Side-chain replacements in a nanobody against the ATP synthase epsilon chain

The target was the ATP synthase epsilon chain from Alphaproteobacteria: MSETLVQFELVSPEQLLMSEEVEMVVVPGSEGDFGVLPGHSPTITTVRPGVIHIFTNGTISSRIFVAGGFSEVTSDRCTVLAEEALPVDKMDKAIVESDLQIAIDELNKTDEKTAKKLAENRVNIQRAKLAAINSPVYQ

The starting nanobody, numbered sequentially along its chain, was: QVQLQESGGGLVQPGGSLRLSCAASGSTSKTDLQGWYRQAPGKQREPVAISANEDLTDYAEPVKGRFTISRDNAQNKVYLQMNSLKPEDTAVYYCWLKGDNSTTFSWGQGTQVTVSS

A model of the two together, with the target as the first chain:
Amino acid sequence: MSETLVQFELVSPEQLLMSEEVEMVVVPGSEGDFGVLPGHSPTITTVRPGVIHIFTNGTISSRIFVAGGFSEVTSDRCTVLAEEALPVDKMDKAIVESDLQIAIDELNKTDEKTAKKLAENRVNIQRAKLAAINSPVYQ
Amino acid sequence: QVQLQESGGGLVQPGGSLRLSCAASGSTSKTDLQGWYRQAPGKQREPVAISANEDLTDYAEPVKGRFTISRDNAQNKVYLQMNSLKPEDTAVYYCWLKGDNSTTFSWGQGTQVTVSS
């Protein structure tokens, strides 16, 4: 048993995307970022659009964008259920910029309150993707 | 941008205590995620402690019960109280900070802690 590592699992509706033992994970929780070490108190929280940072061997080994979802943490496991997830390194900036423009166009076309909120959310997701693509890993 | 500076390191005998301080300057928020890593000679850096909003803390197993992380948001400082120090705690200690709206981690330059008789 690894007492210095936590099992991180990332799941989308279609598949298990990642299952690794890691030293620390930082998750973009809706109430603020949080970090998970082995032995973390159990909790369930909502996840906002943003980047999950995976630490192994003393450095950030993975950055994974998630469009939102839920996180379930136990003493030896952190599971994130994400609606959309992909590695930041595999995101194509031109595609994200195109999707952002589509979302902005949809926002500008709609007057209906529910549809407007959905378009605003899509804009927020694409802007979060661009922020992730454009951000350095370390300062 | 956020800049971090650690202080409070030094030489201490086994069983002793030290309090590390990390001062943050620049654009900070009381909801920032902050923590400590350490690097012992010849080893990779490893996590030590995390402080999140509302007194949510987490600790690496080797330091649980001996180390305490705390925050003073009014002064933009985070602390690491280290008690019952052991020779294996000898390392350079680094503080770090990640803002809620940032995907970038800021790291301090480190402070040396040496536990030796």

Every structure and binding outcome described here was predicted by computation, and none was measured.

After Gln34 in the binder's CDR1 was changed to Leu and Leu56 in CDR2 to Ser, the predicted affinity was much higher than at the start. Neither position touched the target steadily before or after, and binder Tyr37 lost its packing on target Phe55, so the contacts did not explain the gain. Both replacements were carried forward.

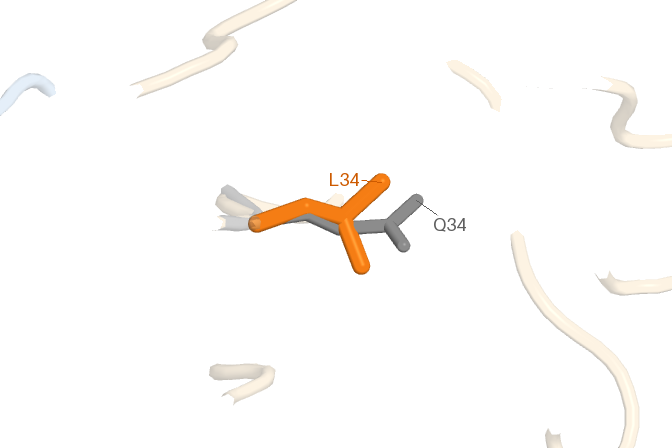
Gln34 to Leu, with the old side chain gray and the new one orange; target residues, blue in these close-ups, are too distant to appear. The close-ups each come from a single predicted structure, whose polar contacts are dashed; some don't hold up in repeat predictions, and the text doesn't count them.

Leu33 to Phe in CDR1 and Ile50 to Val in CDR2, compared with the best design so far, produced far looser predicted binding. Leu33 had packed on target Val26, Asp33 and Phe34, and Ile50 on target Met24, Gly35 and Leu37. The variant could not be placed reliably on the target, perhaps because these largely nonpolar patches required a close fit.

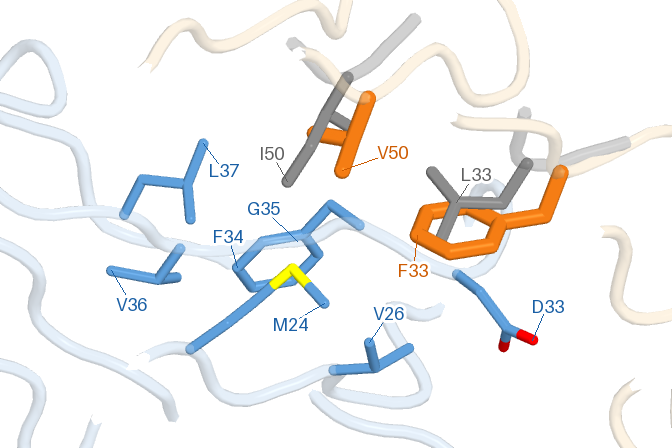
Leu33 to Phe and Ile50 to Val, near target Met24, Val26, Phe34 and Leu37.

If Trp96 in CDR3 were changed to Phe, the model indicated, binding would be severely compromised. Tryptophan had packed on target Met24, which the smaller ring only grazed. Although binder Ala52 gained contact with target Phe34, the larger ring seemed necessary to cover the methionine.

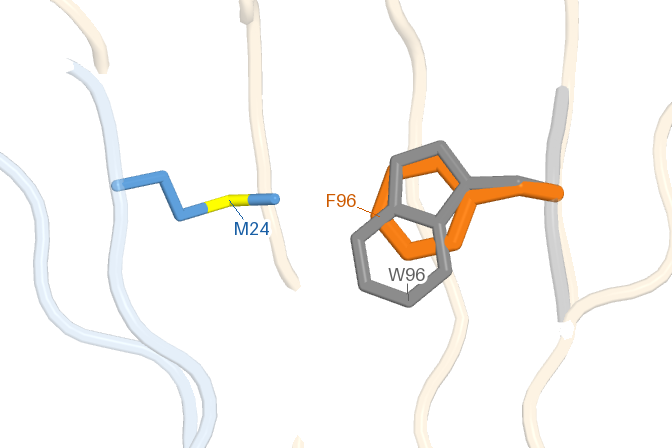
Trp96 to Phe, beside target Met24.

With Asp58 to Gly in CDR2 and Asp100 to Val in CDR3, the binder was predicted to hold the target less firmly. Asp58 had packed on target Leu37 and His40 and hydrogen-bonded to the Leu37 backbone, whereas glycine scarcely reached Leu37. Val100 kept a backbone hydrogen bond to target Arg48 but lost the salt bridge to it and the hydrogen bond to the target Asp33 backbone. Either replacement could have been responsible.

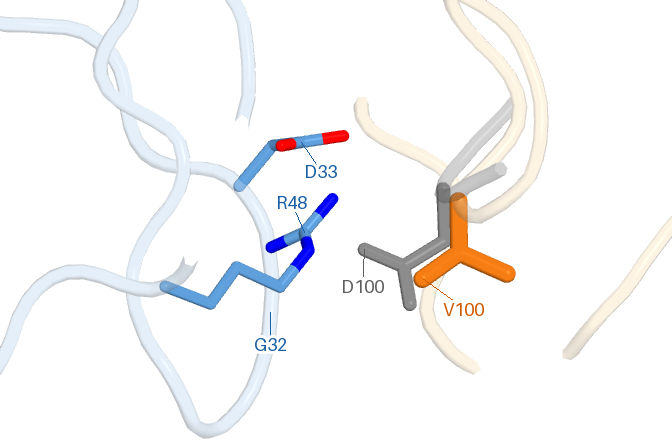
Asp100 to Val, near target Gly32, Asp33 and Arg48.

The modelled interaction suffered greatly in the variant combining Asp100 to Ala with Phe105 to Leu, both in CDR3. No dependable complex emerged. Phe105 had lain against target Val26, His53, Phe55 and Ile60, a hydrophobic and aromatic cluster that leucine might have filled poorly, although alanine also removed a charge.

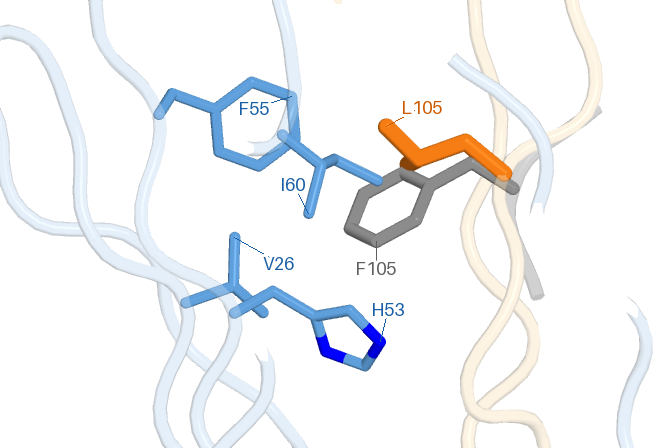
Phe105 to Leu, overlaid on the earlier design's pose with target Val26, His53, Phe55 and Ile60.

After Ile50 to Val and Phe105 to Trp, the computed affinity was much lower, and the binder's position was uncertain. Valine offered less surface to target Met24 and Leu37, while tryptophan may have crowded the cluster around target Phe55. The two effects could not be separated.

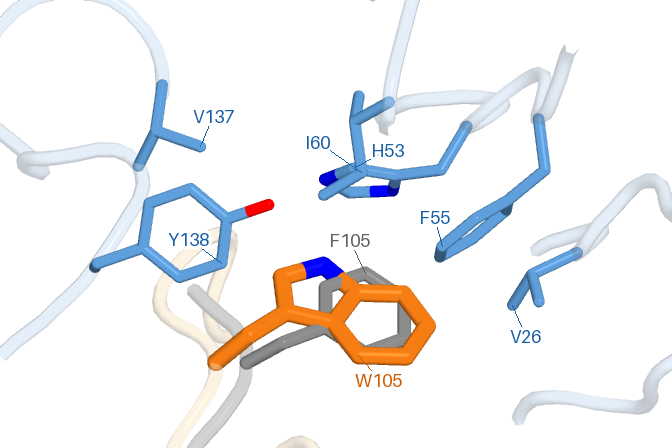
Phe105 to Trp, among target Val26, His53, Phe55 and Ile60.

Phe105 to Glu alone produced far looser predicted binding than the best design so far. Glutamate hydrogen-bonded to target Thr59 and still touched Ile60, but gave up the packing on target Val26, His53 and Phe55. Contacts shifted elsewhere too, with binder Tyr37 leaving target Glu23 and Met24. A carboxylate, which is costly to remove from water, appeared to be a poor substitute for the ring.

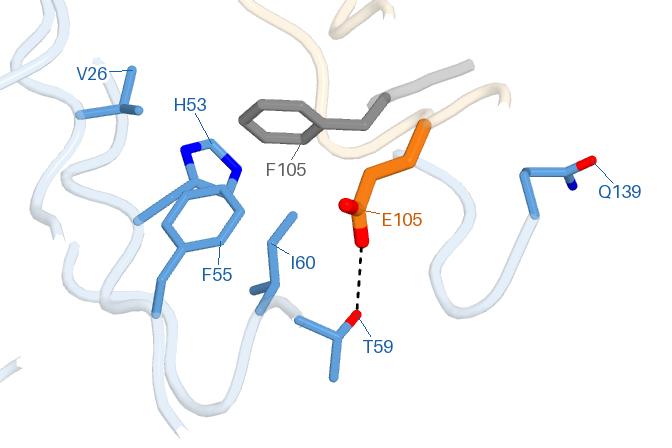
Phe105 to Glu, with target Val26, His53, Phe55, Thr59 and Ile60.

Changing Tyr59 to Phe in CDR2 and Thr104 to Tyr in CDR3 would probably compromise binding badly, according to the prediction. Either ring at position 59 only brushed target Leu37 and Pro38. Thr104 had lightly touched target Ser135 and Pro136, whereas tyrosine packed on target Tyr138 and Gln139 and hydrogen-bonded to the latter. Binder Asp100 lost its hydrogen bond to target Asp33, but the contacts gave no clear reason for so large a decline.

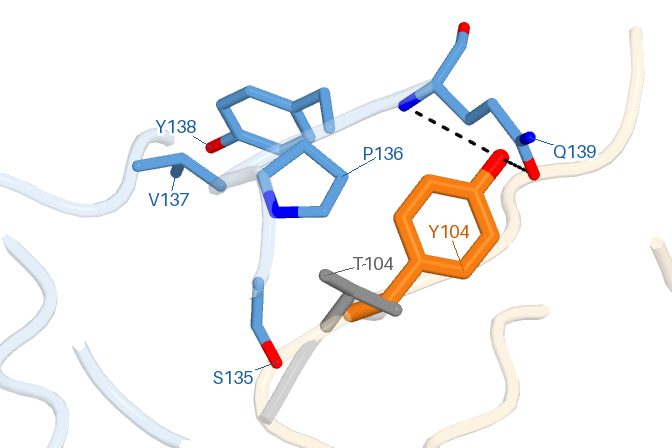
Thr104 to Tyr, beside target residues Ser135 to Gln139.

With Asp58 to Trp and Asp100 to Tyr, the modelled binder held the target much less firmly and found no reliable orientation. Two small acidic side chains had become large rings, and tryptophan may have been too bulky beside target Leu37 and His40.

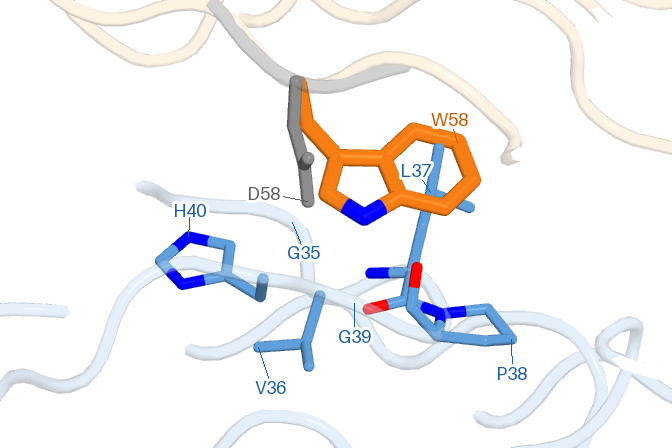
Asp58 to Trp, overlaid on the earlier design's pose near target Leu37 and His40.

The predicted interaction suffered heavily with Leu33 to Thr and, in CDR3, Thr103 to Ile. The complex was too uncertain to assign new contacts. Threonine offered less nonpolar surface to target Val26 and Phe34. Thr103 had packed on target Val51 and Ala132 and hydrogen-bonded to target His53 and Ser135, a partly polar setting that isoleucine might not have suited.

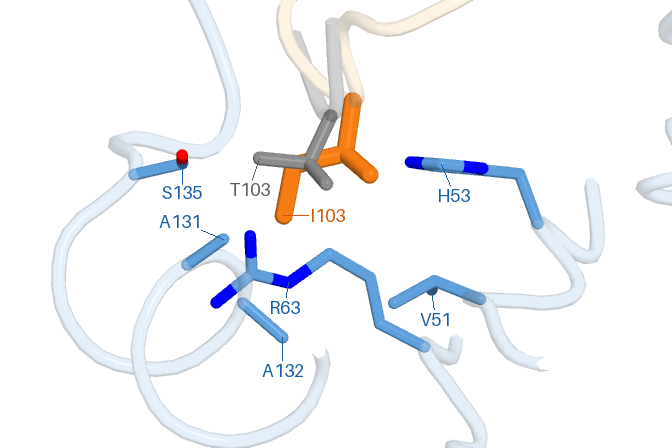
Thr103 to Ile, near target Val51, His53, Ala132 and Ser135.

After Asp100 to Val and Phe105 to Leu, the expected affinity was much lower, with no trustworthy arrangement of the chains. Val100 had been compatible with a defined complex earlier, so suspicion fell on the loss of the ring against target His53 and Phe55.

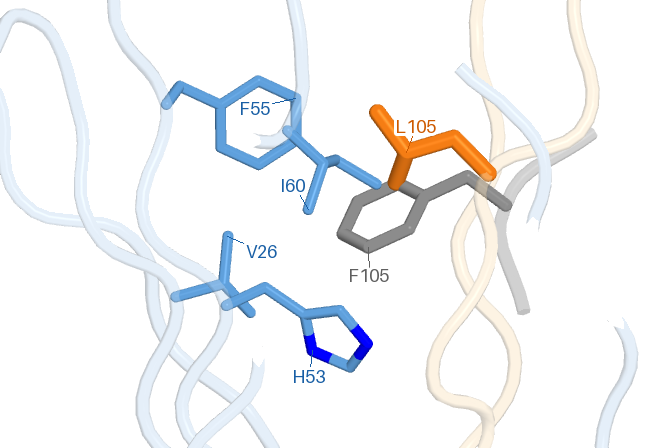
Phe105 to Leu, superimposed on the earlier design's pose beside target Val26, His53, Phe55 and Ile60.

Asp58 to Asn and Tyr59 to Phe, compared with the best design so far, produced tighter predicted binding. Asparagine kept the packing on target Leu37 and His40 without the hydrogen bond, while Phe59 remained at the margin. Binder Lys64 also lost a hydrogen bond to target Gly39. A neutral side chain of similar size may have been easier to bury at position 58, though neither replacement was tried alone. Both were kept, and the acceptance of Phe59 suggested that Tyr104 had caused the earlier decline.

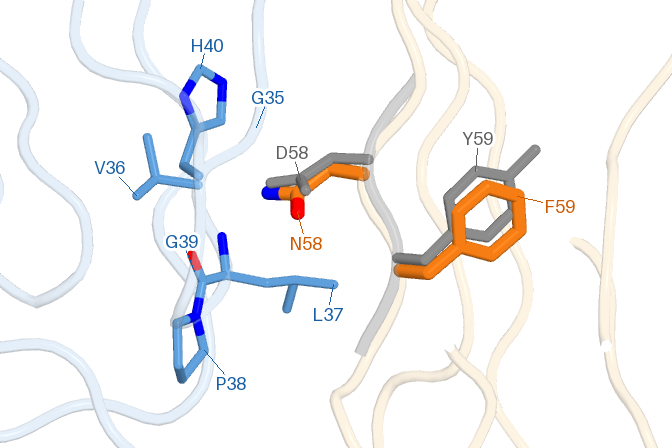
Asp58 to Asn and Tyr59 to Phe, beside target Leu37, Pro38, Gly39 and His40.

If Gly99 in CDR3 were changed to Val and Asp100 to Tyr, predicted binding would be essentially untouched. Position 99 still only grazed target Asp33. Tyrosine packed on target Gly32 and Arg48, giving up the aspartate's hydrogen bonds but also its like-charge approach to target Asp33. These effects may have balanced, and the variant was not adopted.

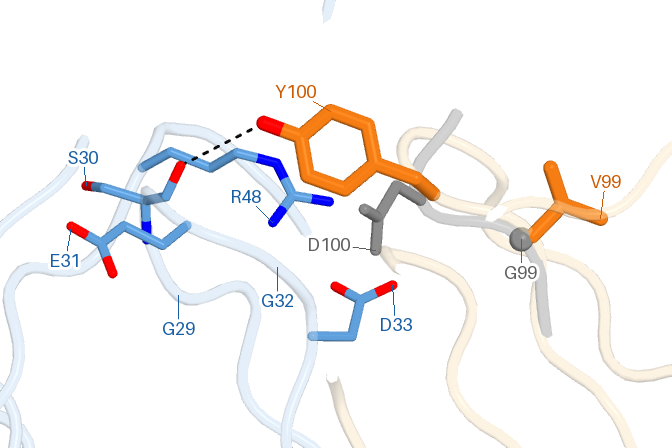
Gly99 to Val and Asp100 to Tyr, near target Gly32, Asp33 and Arg48.

With Asn53 to Asp and Phe59 to Ile in CDR2, the binder was predicted to hold the target about as firmly. Position 53 lost a hydrogen bond to the target Glu31 backbone, and Ile59 remained barely in touch with target Leu37 and Pro38. Binder Glu61 and Pro62 gained contacts with target Glu3 and Thr4. Both replaced positions seemed peripheral, and neither change was kept.

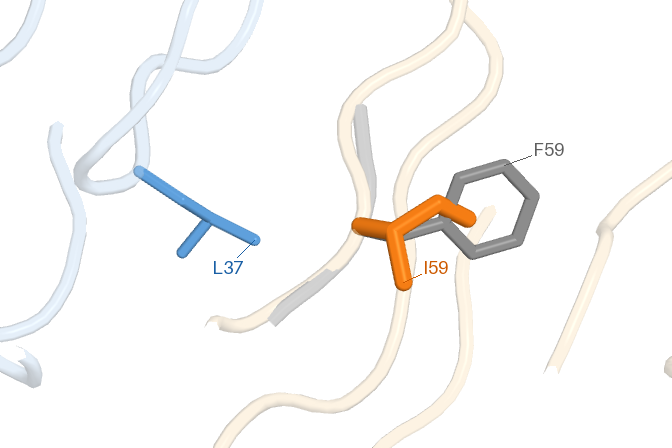
Phe59 to Ile, beside target Leu37.

The computed interaction benefited from Thr103 to Asn. Asparagine still packed on target Val51 but lost the contact with target Ala132 and the hydrogen bonds to target His53 and Ser135, while binder Lys64 regained its bond to target Gly39. This single replacement was carried forward, although the contacts did not readily account for its advantage.

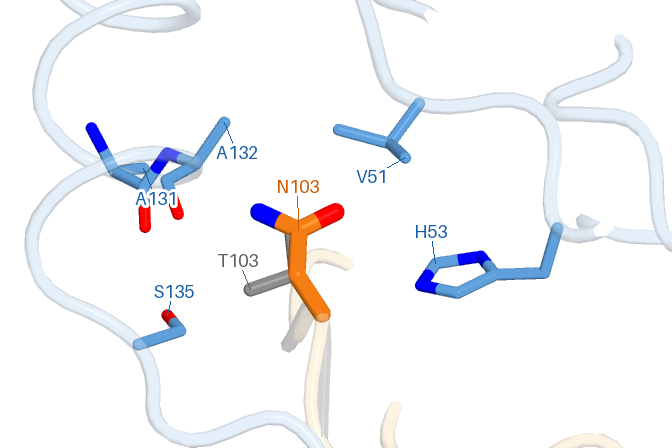
Thr103 to Asn, near target Val51, His53, Ala132 and Ser135.

After Leu33 to Ile and Phe105 to Leu, the predicted affinity was far lower, and no convincing complex formed. In the best design so far, Phe105 also packed on target Tyr138 and made backbone hydrogen bonds with target Val137 and Gln139. Removing its ring may have disturbed this arrangement, while isoleucine's different branching may have fitted poorly against target Val26 and Phe34.

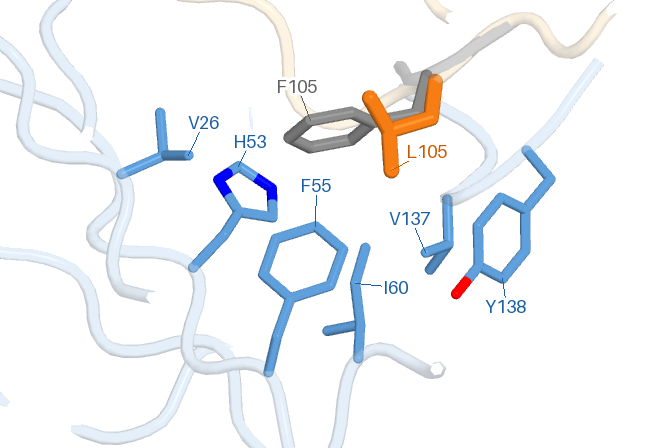
Phe105 to Leu, laid onto the earlier design's pose with target Val26, His53, Phe55, Ile60 and Tyr138.

Ile50 to Tyr and Thr104 to Asn produced much looser modelled binding than the best design so far, leaving the binder's placement unresolved. Tyrosine may have been too large for the surface at target Met24, Gly35 and Leu37. Thr104 had hydrogen-bonded to the target Pro136 backbone and packed on that residue, Tyr138 and Gln139, so its loss could also have mattered.

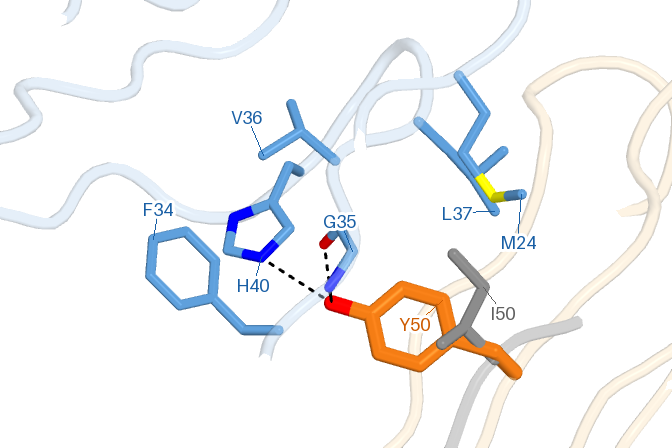
Ile50 to Tyr, near target Met24, Gly35 and Leu37.

If Lys98 in CDR3 were changed to Tyr, binding would be expected to be severely compromised. Lysine had packed on target Val26 and formed a salt bridge with target Asp33, despite lying near the positive target Arg48. The variant had no well-defined binding position, probably because tyrosine removed the charge pairing, added bulk, or both.

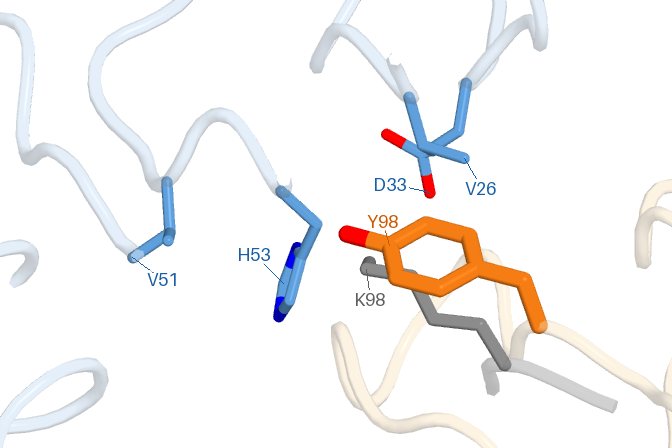
Lys98 to Tyr, among target Val26, Asp33, Val51 and His53.

The best design overall carried Leu34, Ser56, Asn58, Phe59 and Asn103. It was predicted to bind far better than the starting nanobody, with a confidently modelled interface: QVQLQESGGGLVQPGGSLRLSCAASGSTSKTDLLGWYRQAPGKQREPVAISANEDSTNFAEPVKGRFTISRDNAQNKVYLQMNSLKPEDTAVYYCWLKGDNSNTFSWGQGTQVTVSS

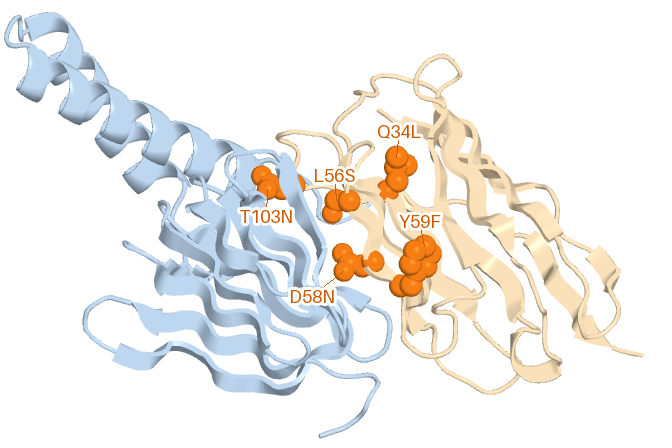
The final complex, with the target pale blue, the binder pale orange and side chains that differ from the start as orange spheres.

The predictions favored a binder that covered the nonpolar faces of the target's strands and paired with its Asp33. Single replacements supported keeping binder Phe105 against target Val26, His53, Phe55 and Ile60, binder Trp96 over target Met24, and binder Lys98 beside target Asp33. They also favored Asn over Thr at binder position 103, next to target Val51.

Paired replacements suggested, less directly, keeping the aliphatic Leu33 and Ile50, the small Thr104 against the target's C-terminal tail, and a modest, neutral Asn58 beside target Leu37 and His40. Binder Leu34 and Ser56 were favored together without steady target contact, while binder positions 53, 59, 99 and 100 tolerated some variation. The predictions argued against a charge at position 105, a smaller ring at 96, tyrosine at 98, and resizing the closely packed side chains at 33, 50 and 105.